Designing a nanobody against DNA primase

The surface that the binder covers on DNA primase is almost entirely helical. Nonpolar side chains lie among acidic and basic ones, with an asparagine, a serine and exposed backbone groups offering hydrogen bonds. The binder is a nanobody of 112 residues. Every structure and every verdict on binding here is computed, and none is measured.

The target, which may be a single domain of the primase: MQEVSPQILADEQPQMIEVTLSEFDELVLDKKALDRLIENPDFNRIIIGKYFALESDRLVGLIKSTNTAAIRDRATIVEKLAGIGYMEAFLRQLGTSLTGIDNPEQRLELLRQIDEFNKQEIETVEGV

The starting nanobody: EVQLVESGGGLVQAGGSLRLSCVASGIRVRDHNLAWYRQPPGNERDWVATIVLGKPSYADSVKGRFTVSRDNAKNTLYLQMNSLEPEDTATYYCWDQQTKIWGQGTLVTVSS

Computed backbone of the complex, before any changes:
């Protein structure tokens, strides 16, 4: 989430800088929560193990089946597979977007960029 | 084609150590969430250890004895198994979350 930018706050006073820093700090909390979740043995056993891995295998097996009930229910089976895929994609996209957010250098760089942006915005407004 | 090939299984006495390897092709292990599972004789496949977003996690039954790691240069996932017990006897499988591909498995037998 290095895309959190002082430019979001370009049209506002110093209060918007504090809102941006608050939003950044919320993303850091999200990163820490995600790390705890993916390290959690129950999450790994139940969600990753039983749902992402084994249930996916079972549903694929049903797609391959010539059983009349499985053929009749094929659209529902595909929806269930897609549901697993969407949840996996959400977790990966979240992990990607939060990569490095809790690096102390990232916060220091954000603060430096906000300071530079605020100097430019104040100069632009005052020069009009 | 994505393939995962396990090796390093065998017969070992209780208290011993073994290192399993899972060599990947068609994917880069650095970019994928990977896991080890095991299937004891006559039982269902069960989760052992995972690396998700570079973070390892372990089932309670192996925590402190097993270590999952990867070597990105060799494109290989490892499972270091120490202090082995007869209950660890199983076929061990490597799994890639993104592609849903399983390896063929490698048998570990721990004798008392």
């Amino acid at each position: 989430m290095q895309e959190v930018s002082p430019q979001i706050l370009a049209d506002e006073q110093p209060q918007m800088i504090e809102v941006t820093l608050s939003e950044f700090d919320e993303l850091v909390l999200d990163k820490k929560a995600l790390d705890r979740l993916i390290e959690n043995p129950d999450f790994n056993r139940i969600i990753i193990g039983k749902y992402f891995a084994l249930e996916s295998d079972r549903l694929v097996g049903l797609i391959k089946s010539t059983n009349t009930a499985a053929i009749r229910d094929r659209a529902t089976i595909v929806e269930k597979l897609a549901g697993i895929g969407y949840m996996e994609a959400f977790l990966r996209q979240l992990g990607t977007s939060l990569t490095g957010i809790d690096n102390p250098e990232q916060r220091l760089e954000l603060l430096r960029q906000i300071d530079e942006f605020n100097k430019q915005e104040i100069e632009t407004v005052e020069g009009v | 084609e994505v393939q995962l090939v396990e090796s390093g299984g065998g017969l070992v006495q209780a208290g011993g150590s073994l290192r399993l390897s899972c060599v990947a092709s068609g994917i880069r292990v650095r970019d994928h969430n990977l896991a080890w599972y095991r299937q004891p004789p006559g039982n269902e496949r069960d989760w052992v250890a995972t690396i998700v977003l570079g973070k390892p996690s372990y089932a309670d039954s192996v925590k402190g004895r097993f270590t999952v790691s990867r070597d990105n240069a060799k494109n290989t996932l490892y499972l270091q198994m120490n202090s082995l017990e007869p209950e660890d006897t199983a076929t061990y499988y490597c799994w890639d979350q993104q592609t849903k591909i399983w390896g063929q498995g490698t048998l570990v037998t721990v004798s008392s």

Numbering runs sequentially along each chain and follows no antibody scheme. At the outset, the binder's CDR2 loop lies against target Asp35, Ile38, Glu39 and Asn44, while CDR3 meets target Ile48, Phe52, Ala53 and Glu88. The framework also takes part, with binder Trp47 resting on target Pro41, Asn44 and Arg45. Each round makes one or two substitutions in the incumbent, the best design so far, and compares the variant with it.

Round 1. The model's output for p.Asn33Lys in CDR1 with p.Tyr58Trp in CDR2 is greatly impaired binding. In the incumbent, binder Asn33 has no steady contact and binder Tyr58 only grazes target Pro41. The variant cannot be placed reliably on the target. Added charge or bulk may be responsible, but such sparse contacts do not explain the result, and neither substitution can be singled out.

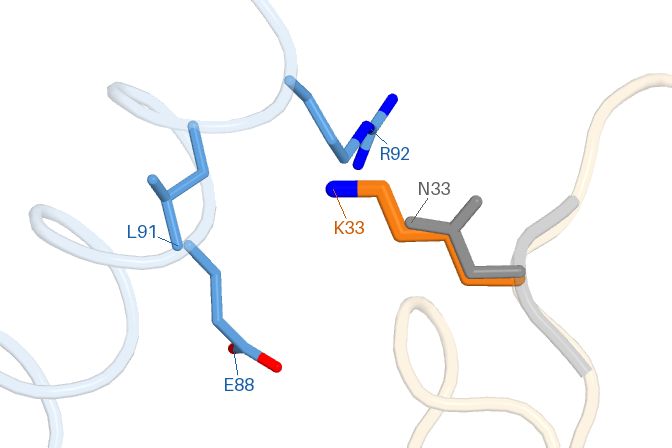
The p.Asn33Lys variant laid onto the earlier pose near target Glu88, Leu91 and Arg92, with the old side chain gray, the new one orange and target residues blue. Here and below, any dashes link polar atoms that lie close in one sampled model; the text goes by what most predictions agree on, which may be fewer bonds.

Round 2. Judged against the incumbent, the CDR3 variant p.Trp95Phe has a far looser predicted hold. Binder Trp95 lies against target Ile48, Phe52 and Ala53, and with phenylalanine no dependable pose emerges. Aromatic character alone is evidently insufficient, perhaps because a single ring cannot cover this nonpolar patch as the broad indole does.

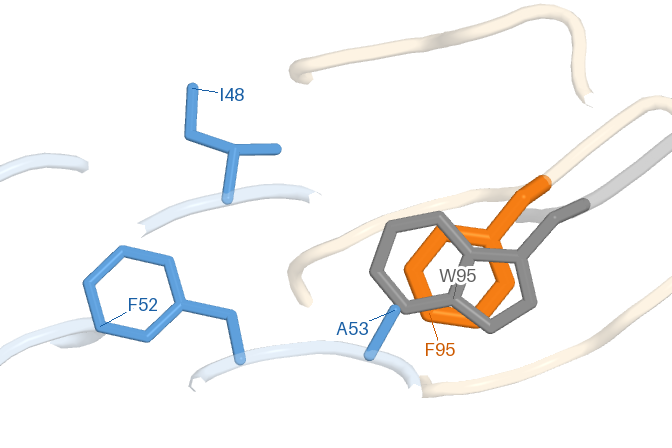
Close-up of p.Trp95Phe with target Ile48, Phe52 and Ala53.

Round 3. In CDR3, p.Lys100His seems to help predicted binding. Binder Lys100 forms a salt bridge with target Glu88 and a hydrogen bond to the backbone of target Phe52. Histidine keeps the backbone bond, hydrogen-bonds to target Ser56 and Glu88, and rests against Glu88. Its compact ring plausibly suits the site by combining polar contact with packing. Elsewhere, binder Arg45 settles against target Leu54, while binder Trp102 loses its hydrogen bond to target Asp57. This variant becomes the incumbent.

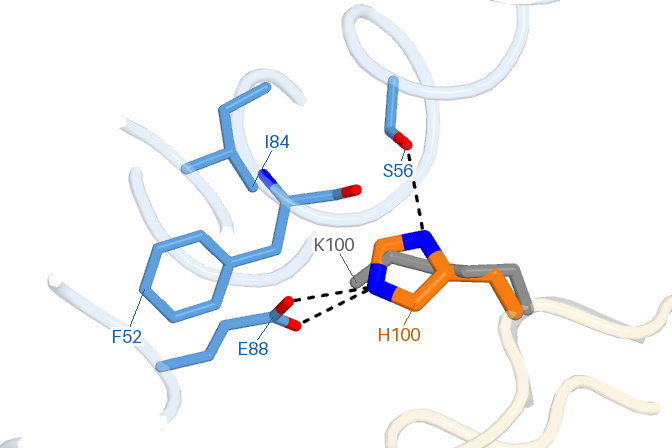
Close-up of p.Lys100His with target Phe52, Ser56 and Glu88.

Round 4. For p.His100Leu, the model returns severely impaired binding. No trustworthy pose is found. Leucine's side chain cannot reproduce the hydrogen bonds that histidine makes to target Phe52, Ser56 and Glu88, and it would probably leave a greasy group beside a carboxylate. Histidine stays.

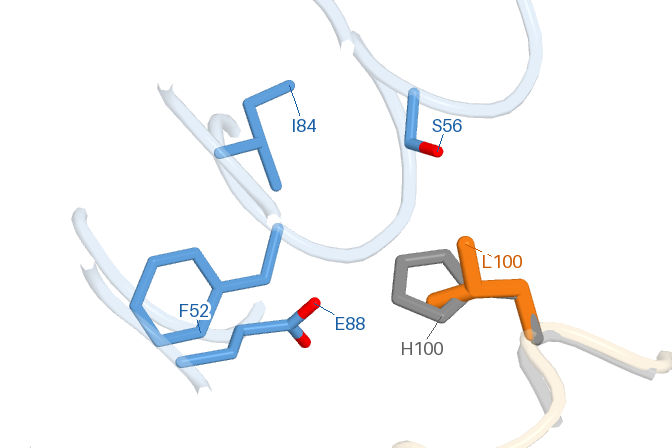
The p.His100Leu variant laid onto the earlier pose beside target Phe52, Ser56 and Glu88.

Round 5. Compared with the incumbent, p.His100Arg is predicted to hold the target more loosely. Arginine bonds to target Ser56 and forms a salt bridge with Glu88, but gives up the packing on Glu88 and the bond to the Phe52 backbone. Binder Tyr37 gains a hydrogen bond to the backbone of target Gly49, while binder Arg45 leaves target Leu54. Complementary charge does not guarantee a gain, and the large guanidinium group may fit less well here.

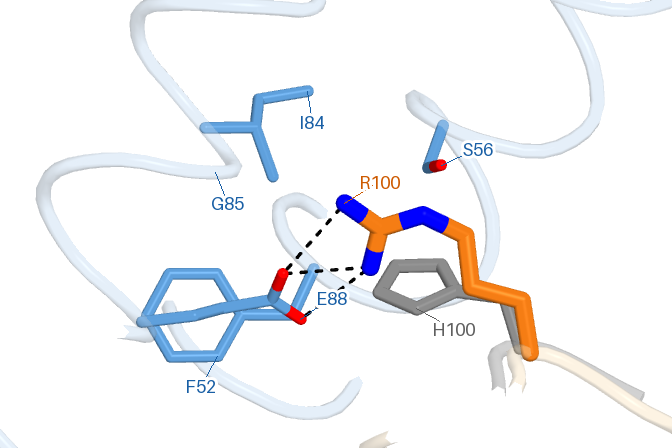
Close-up of p.His100Arg with target Phe52, Ser56 and Glu88.

Round 6. The substitution p.His100Tyr seems to hurt modelled binding badly. The variant has no reliable placement. Tyrosine offers a ring and a hydrogen-bonding group, as histidine does, but its hydroxyl projects farther out, probably in the wrong place for the polar partners around target Glu88.

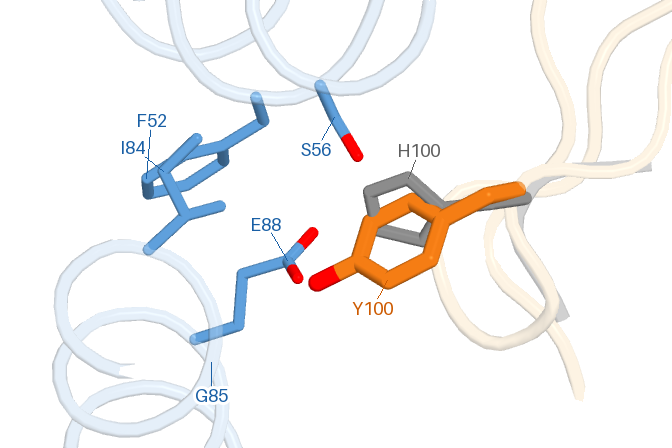
The p.His100Tyr variant laid onto the earlier pose beside target Phe52, Ser56 and Glu88.

Round 7. The model reports impaired binding for p.Thr50Tyr in CDR2. Binder Thr50 hydrogen-bonds to target Asn44, whereas tyrosine lies against Asn44 and Ile48 without that bond. Binder Leu53 also loses its packing on target Ile38, as does binder Lys55 on target Asp35 and Glu39. The bulky ring appears to buy local contact at the expense of the rest of the loop.

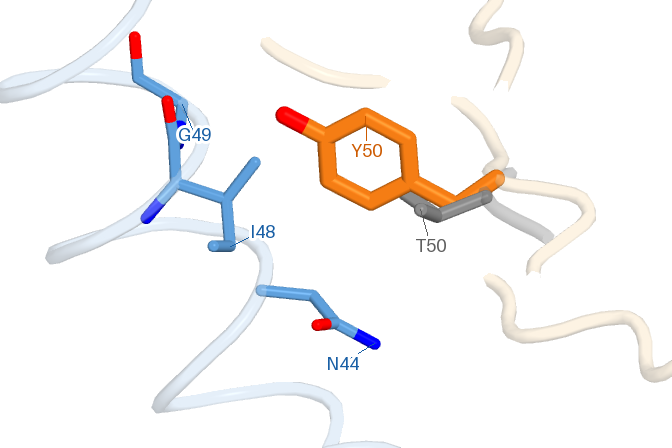
Close-up of p.Thr50Tyr with target Asn44, Ile48 and Gly49.

Round 8. Relative to the incumbent, p.Leu53Asn in CDR2 with p.Trp95Tyr in CDR3 gives a much looser predicted hold. Binder Leu53 normally touches target Ile38 and Gly95, and binder Trp95 covers the patch around target Phe52. The variant yields no credible pose. Round 2 makes the loss of tryptophan a reasonable suspect, but the two effects cannot be separated.

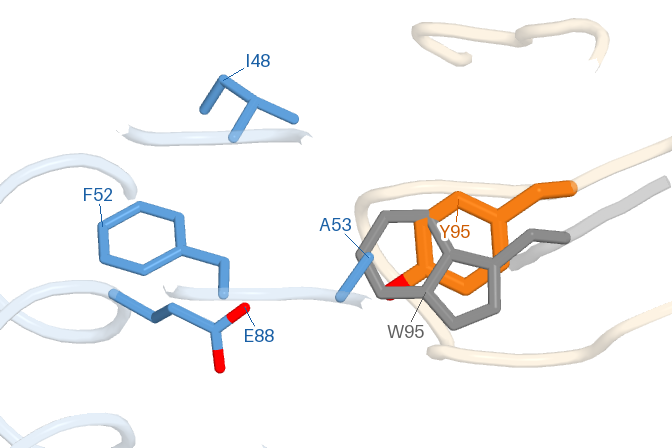
Close-up of p.Trp95Tyr with target Ile48, Phe52, Ala53 and Glu88.

Round 9. In the prediction, p.Trp95Leu appears to hurt binding greatly. Again the model cannot settle on a pose. Leucine is nonpolar, like the patch formed by target Ile48, Phe52 and Ala53, but it is smaller than tryptophan and branched. Size and shape seem to matter as well as hydrophobicity.

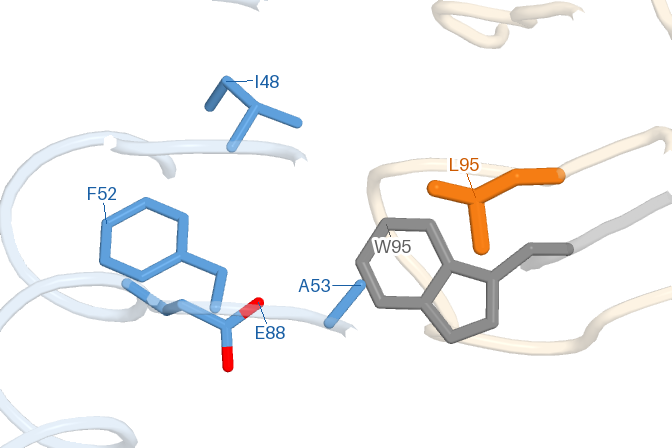
Close-up of p.Trp95Leu with target Ile48, Phe52 and Ala53.

Round 10. The computed result for p.His100Gln is heavily impaired binding. Glutamine retains the hydrogen bond to target Ser56 but loses histidine's contacts with Glu88 and the Phe52 backbone. New packing of binder Gln97 against target Glu88 does not compensate. Polarity alone thus seems inadequate at binder position 100.

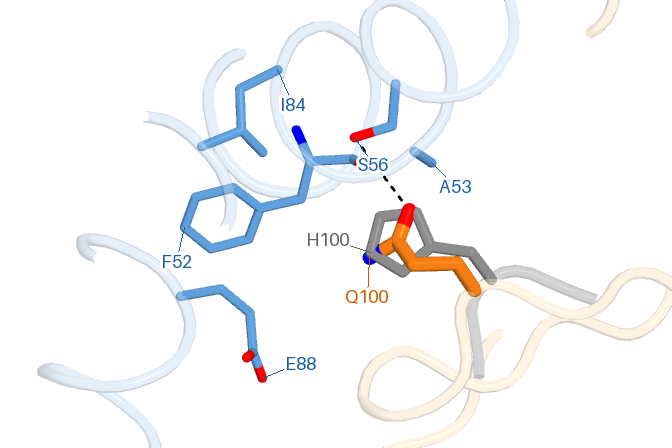
Close-up of p.His100Gln with target Phe52, Ser56 and Glu88.

Round 11. Set against the incumbent, p.Tyr58Ala with p.Trp95Glu has a far looser modelled hold. No convincing pose remains. Alanine removes the ring that brushes target Pro41, while glutamate would bring negative charge to a nonpolar patch near the target's own Glu88. The latter looks more damaging chemically, although this pair cannot establish that.

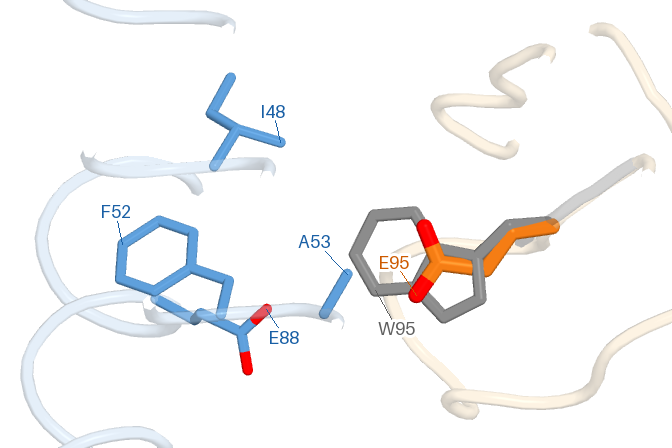
The p.Trp95Glu substitution laid onto the earlier pose beside target Ile48, Phe52, Ala53 and Glu88.

Round 12. Together, p.Leu53Asp and p.His100Phe seem to hurt predicted binding severely. The model finds no secure placement. Aspartate puts a charge where leucine meets target Ile38 and Gly95, and phenylalanine offers a ring without histidine's hydrogen-bonding nitrogens. Either could be responsible.

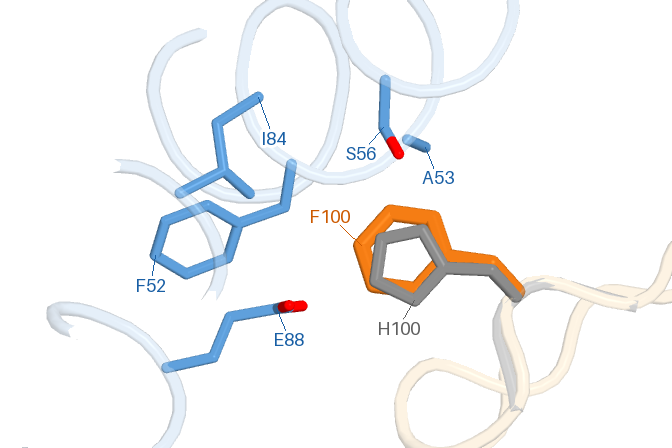
The p.His100Phe substitution laid onto the earlier pose beside target Phe52, Ser56 and Glu88.

Round 13. The model's verdict on p.Arg28Thr in CDR1 with p.Leu53Gln in CDR2 is improved binding. Binder residue 28 has no steady contact before or after. Binder Gln53 gives up leucine's contact with target Gly95, keeps that with Ile38 and adds a hydrogen bond to the backbone of Leu91. Binder Lys55 also no longer sits close to the like charge of target Lys31. Glutamine may be long enough to pack and still reach a polar partner, but neither substitution is tested alone. Both pass into the new incumbent.

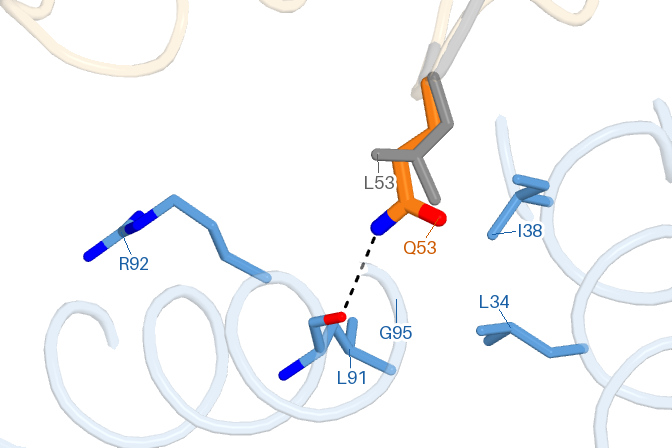
Close-up of p.Leu53Gln with target Ile38, Leu91 and Gly95.

Round 14. Judged against this incumbent, the CDR3 variant p.Gln97Thr has a much looser predicted hold. Binder Gln97 hydrogen-bonds to target Glu88, whereas threonine scarcely reaches Glu88 or Ile48. A new bond from binder Tyr37 to the backbone of target Gly49 does not make up the loss. The shorter side chain probably cannot span the gap.

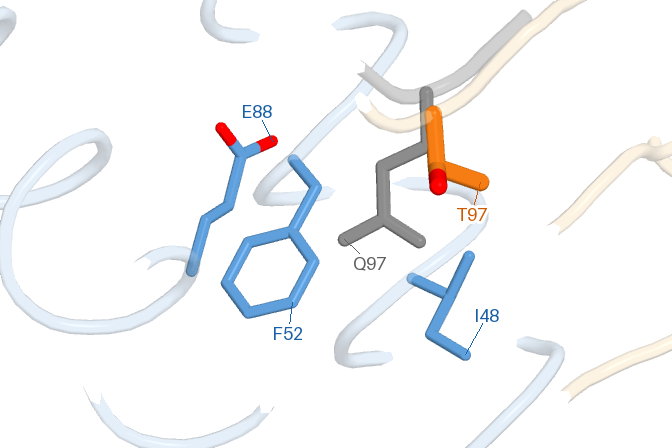
Close-up of p.Gln97Thr with target Ile48, Phe52 and Glu88.

Round 15. Combining p.Val52Leu in CDR2 with p.His100Ser seems to hurt modelled binding. Leucine extends valine's packing on target Ile38 to include Ile48. Serine, however, only skims target Ser56 and loses histidine's contacts with Phe52 and Glu88. Binder Gln97 gains packing on target Glu88, and binder Ser57 loses packing on target Glu39. The serine is the likelier liability, though it is not isolated.

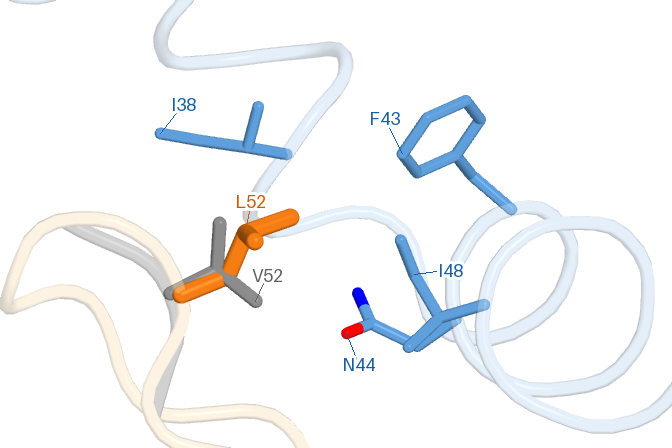
Close-up of p.Val52Leu with target Ile38, Asn44 and Ile48.

Round 16. For p.Val52Ile, the model gives essentially unaltered binding. Isoleucine also reaches target Ile48 while keeping Ile38. Meanwhile, binder Gln53 loses its bond to the backbone of target Leu91, and binder Lys55 again approaches target Lys31. These changes may cancel the extra packing, and valine is retained.

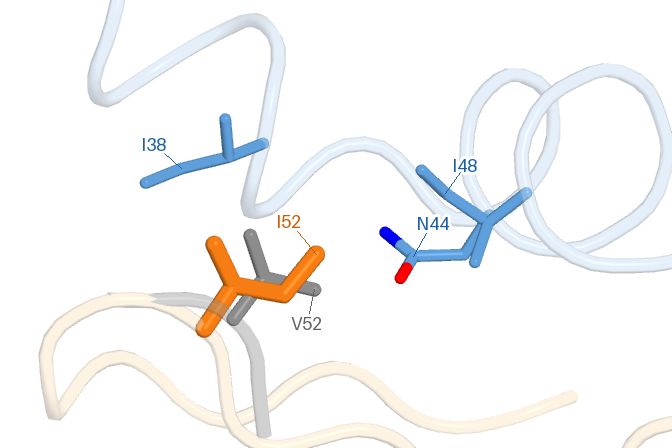
Close-up of p.Val52Ile with target Ile38, Asn44 and Ile48.

Round 17. Compared with the incumbent, the predicted hold of p.His100Lys is neither firmer nor looser. Histidine here bonds to target Glu88 and the Phe52 backbone and rests on Glu88. Lysine instead forms a salt bridge with Glu88 and lies against target Ser56. The advantage histidine shows in round 3 may therefore depend on the rest of the binder, which has since changed. Histidine is kept.

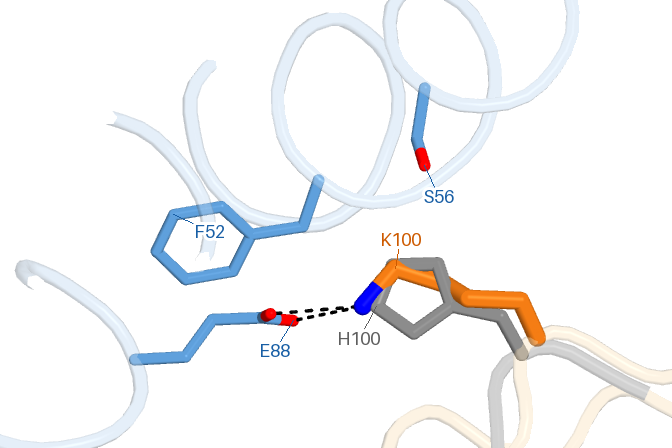
Close-up of p.His100Lys with target Phe52, Ser56 and Glu88.

Round 18. In CDR2, p.Lys55Phe appears to hurt predicted binding greatly. Both side chains lie against target Asp35, Ile38 and Glu39, but only lysine forms a salt bridge with Asp35. Framework contacts shift, and the hydrogen bonds from binder Gln53 and Ser57 to the target backbone disappear. An uncharged ring seems a poor match for this acidic stretch, even when it packs.

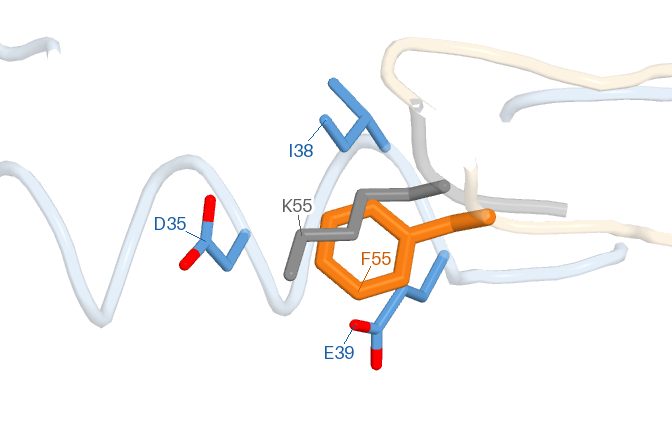
Close-up of p.Lys55Phe with target Asp35, Ile38 and Glu39.

Round 19. The model's output for p.Thr50Ser is improved binding. Serine keeps threonine's hydrogen bond to target Asn44 without packing against it, and binder Val52 now reaches target Ile48. Removing a methyl group may let CDR2 settle more comfortably, an interpretation consistent with the cost of tyrosine in round 7. This variant becomes the incumbent.

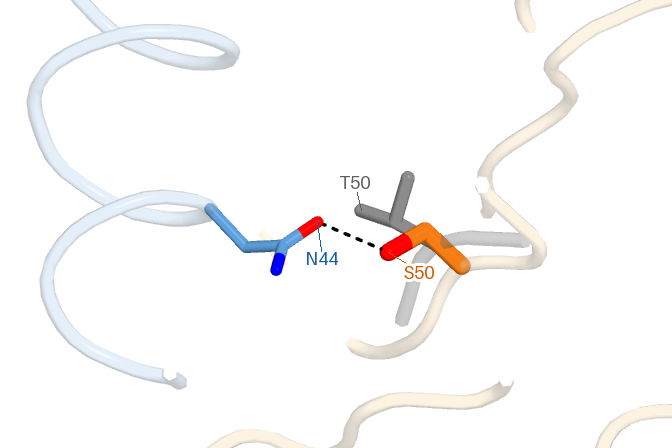
Close-up of p.Thr50Ser with target Asn44.

The best design overall carries p.Arg28Thr, p.Thr50Ser, p.Leu53Gln and p.Lys100His. It has a confidently modelled interface and is predicted to bind far better than the starting nanobody.

Its sequence: EVQLVESGGGLVQAGGSLRLSCVASGITVRDHNLAWYRQPPGNERDWVASIVQGKPSYADSVKGRFTVSRDNAKNTLYLQMNSLEPEDTATYYCWDQQTHIWGQGTLVTVSS

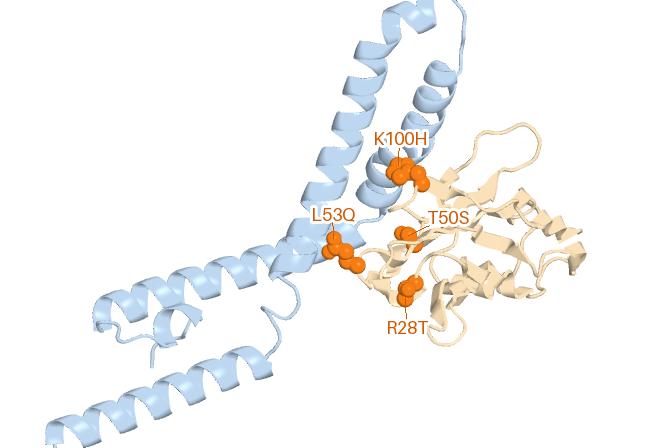
The whole final complex, with the target pale blue, the binder pale orange and side chains that differ from the start shown as orange spheres.

In CDR3, the predictions favor tryptophan at binder position 95, covering target Ile48, Phe52 and Ala53. Every variant replacing it loses a reliable pose. They also favor polar contacts with target Glu88, supplied by glutamine at binder position 97 and histidine at 100, where lysine is comparable in the later background.

In CDR2, the predictions favor a small hydroxyl side chain at binder position 50 for target Asn44, valine or isoleucine at 52 for target Ile38 and Ile48, and lysine at 55 for target Asp35. Glutamine at binder position 53 packs while reaching the target backbone, although its benefit is seen only alongside Thr28. The framework contacts, including binder Trp47 and the salt bridge from binder Asp46 to target Arg45, persist in the final design but are not tested by substitution.

The predictions discourage bulk at binder position 50, loss of the positive charge at 55, a smaller side chain at 95 or 97, and leucine, tyrosine, glutamine or arginine at 100. Overall, they favor broad aromatic packing on the target's nonpolar patch, flanked by polar side chains of the right length and shape to meet its asparagine and acidic residues.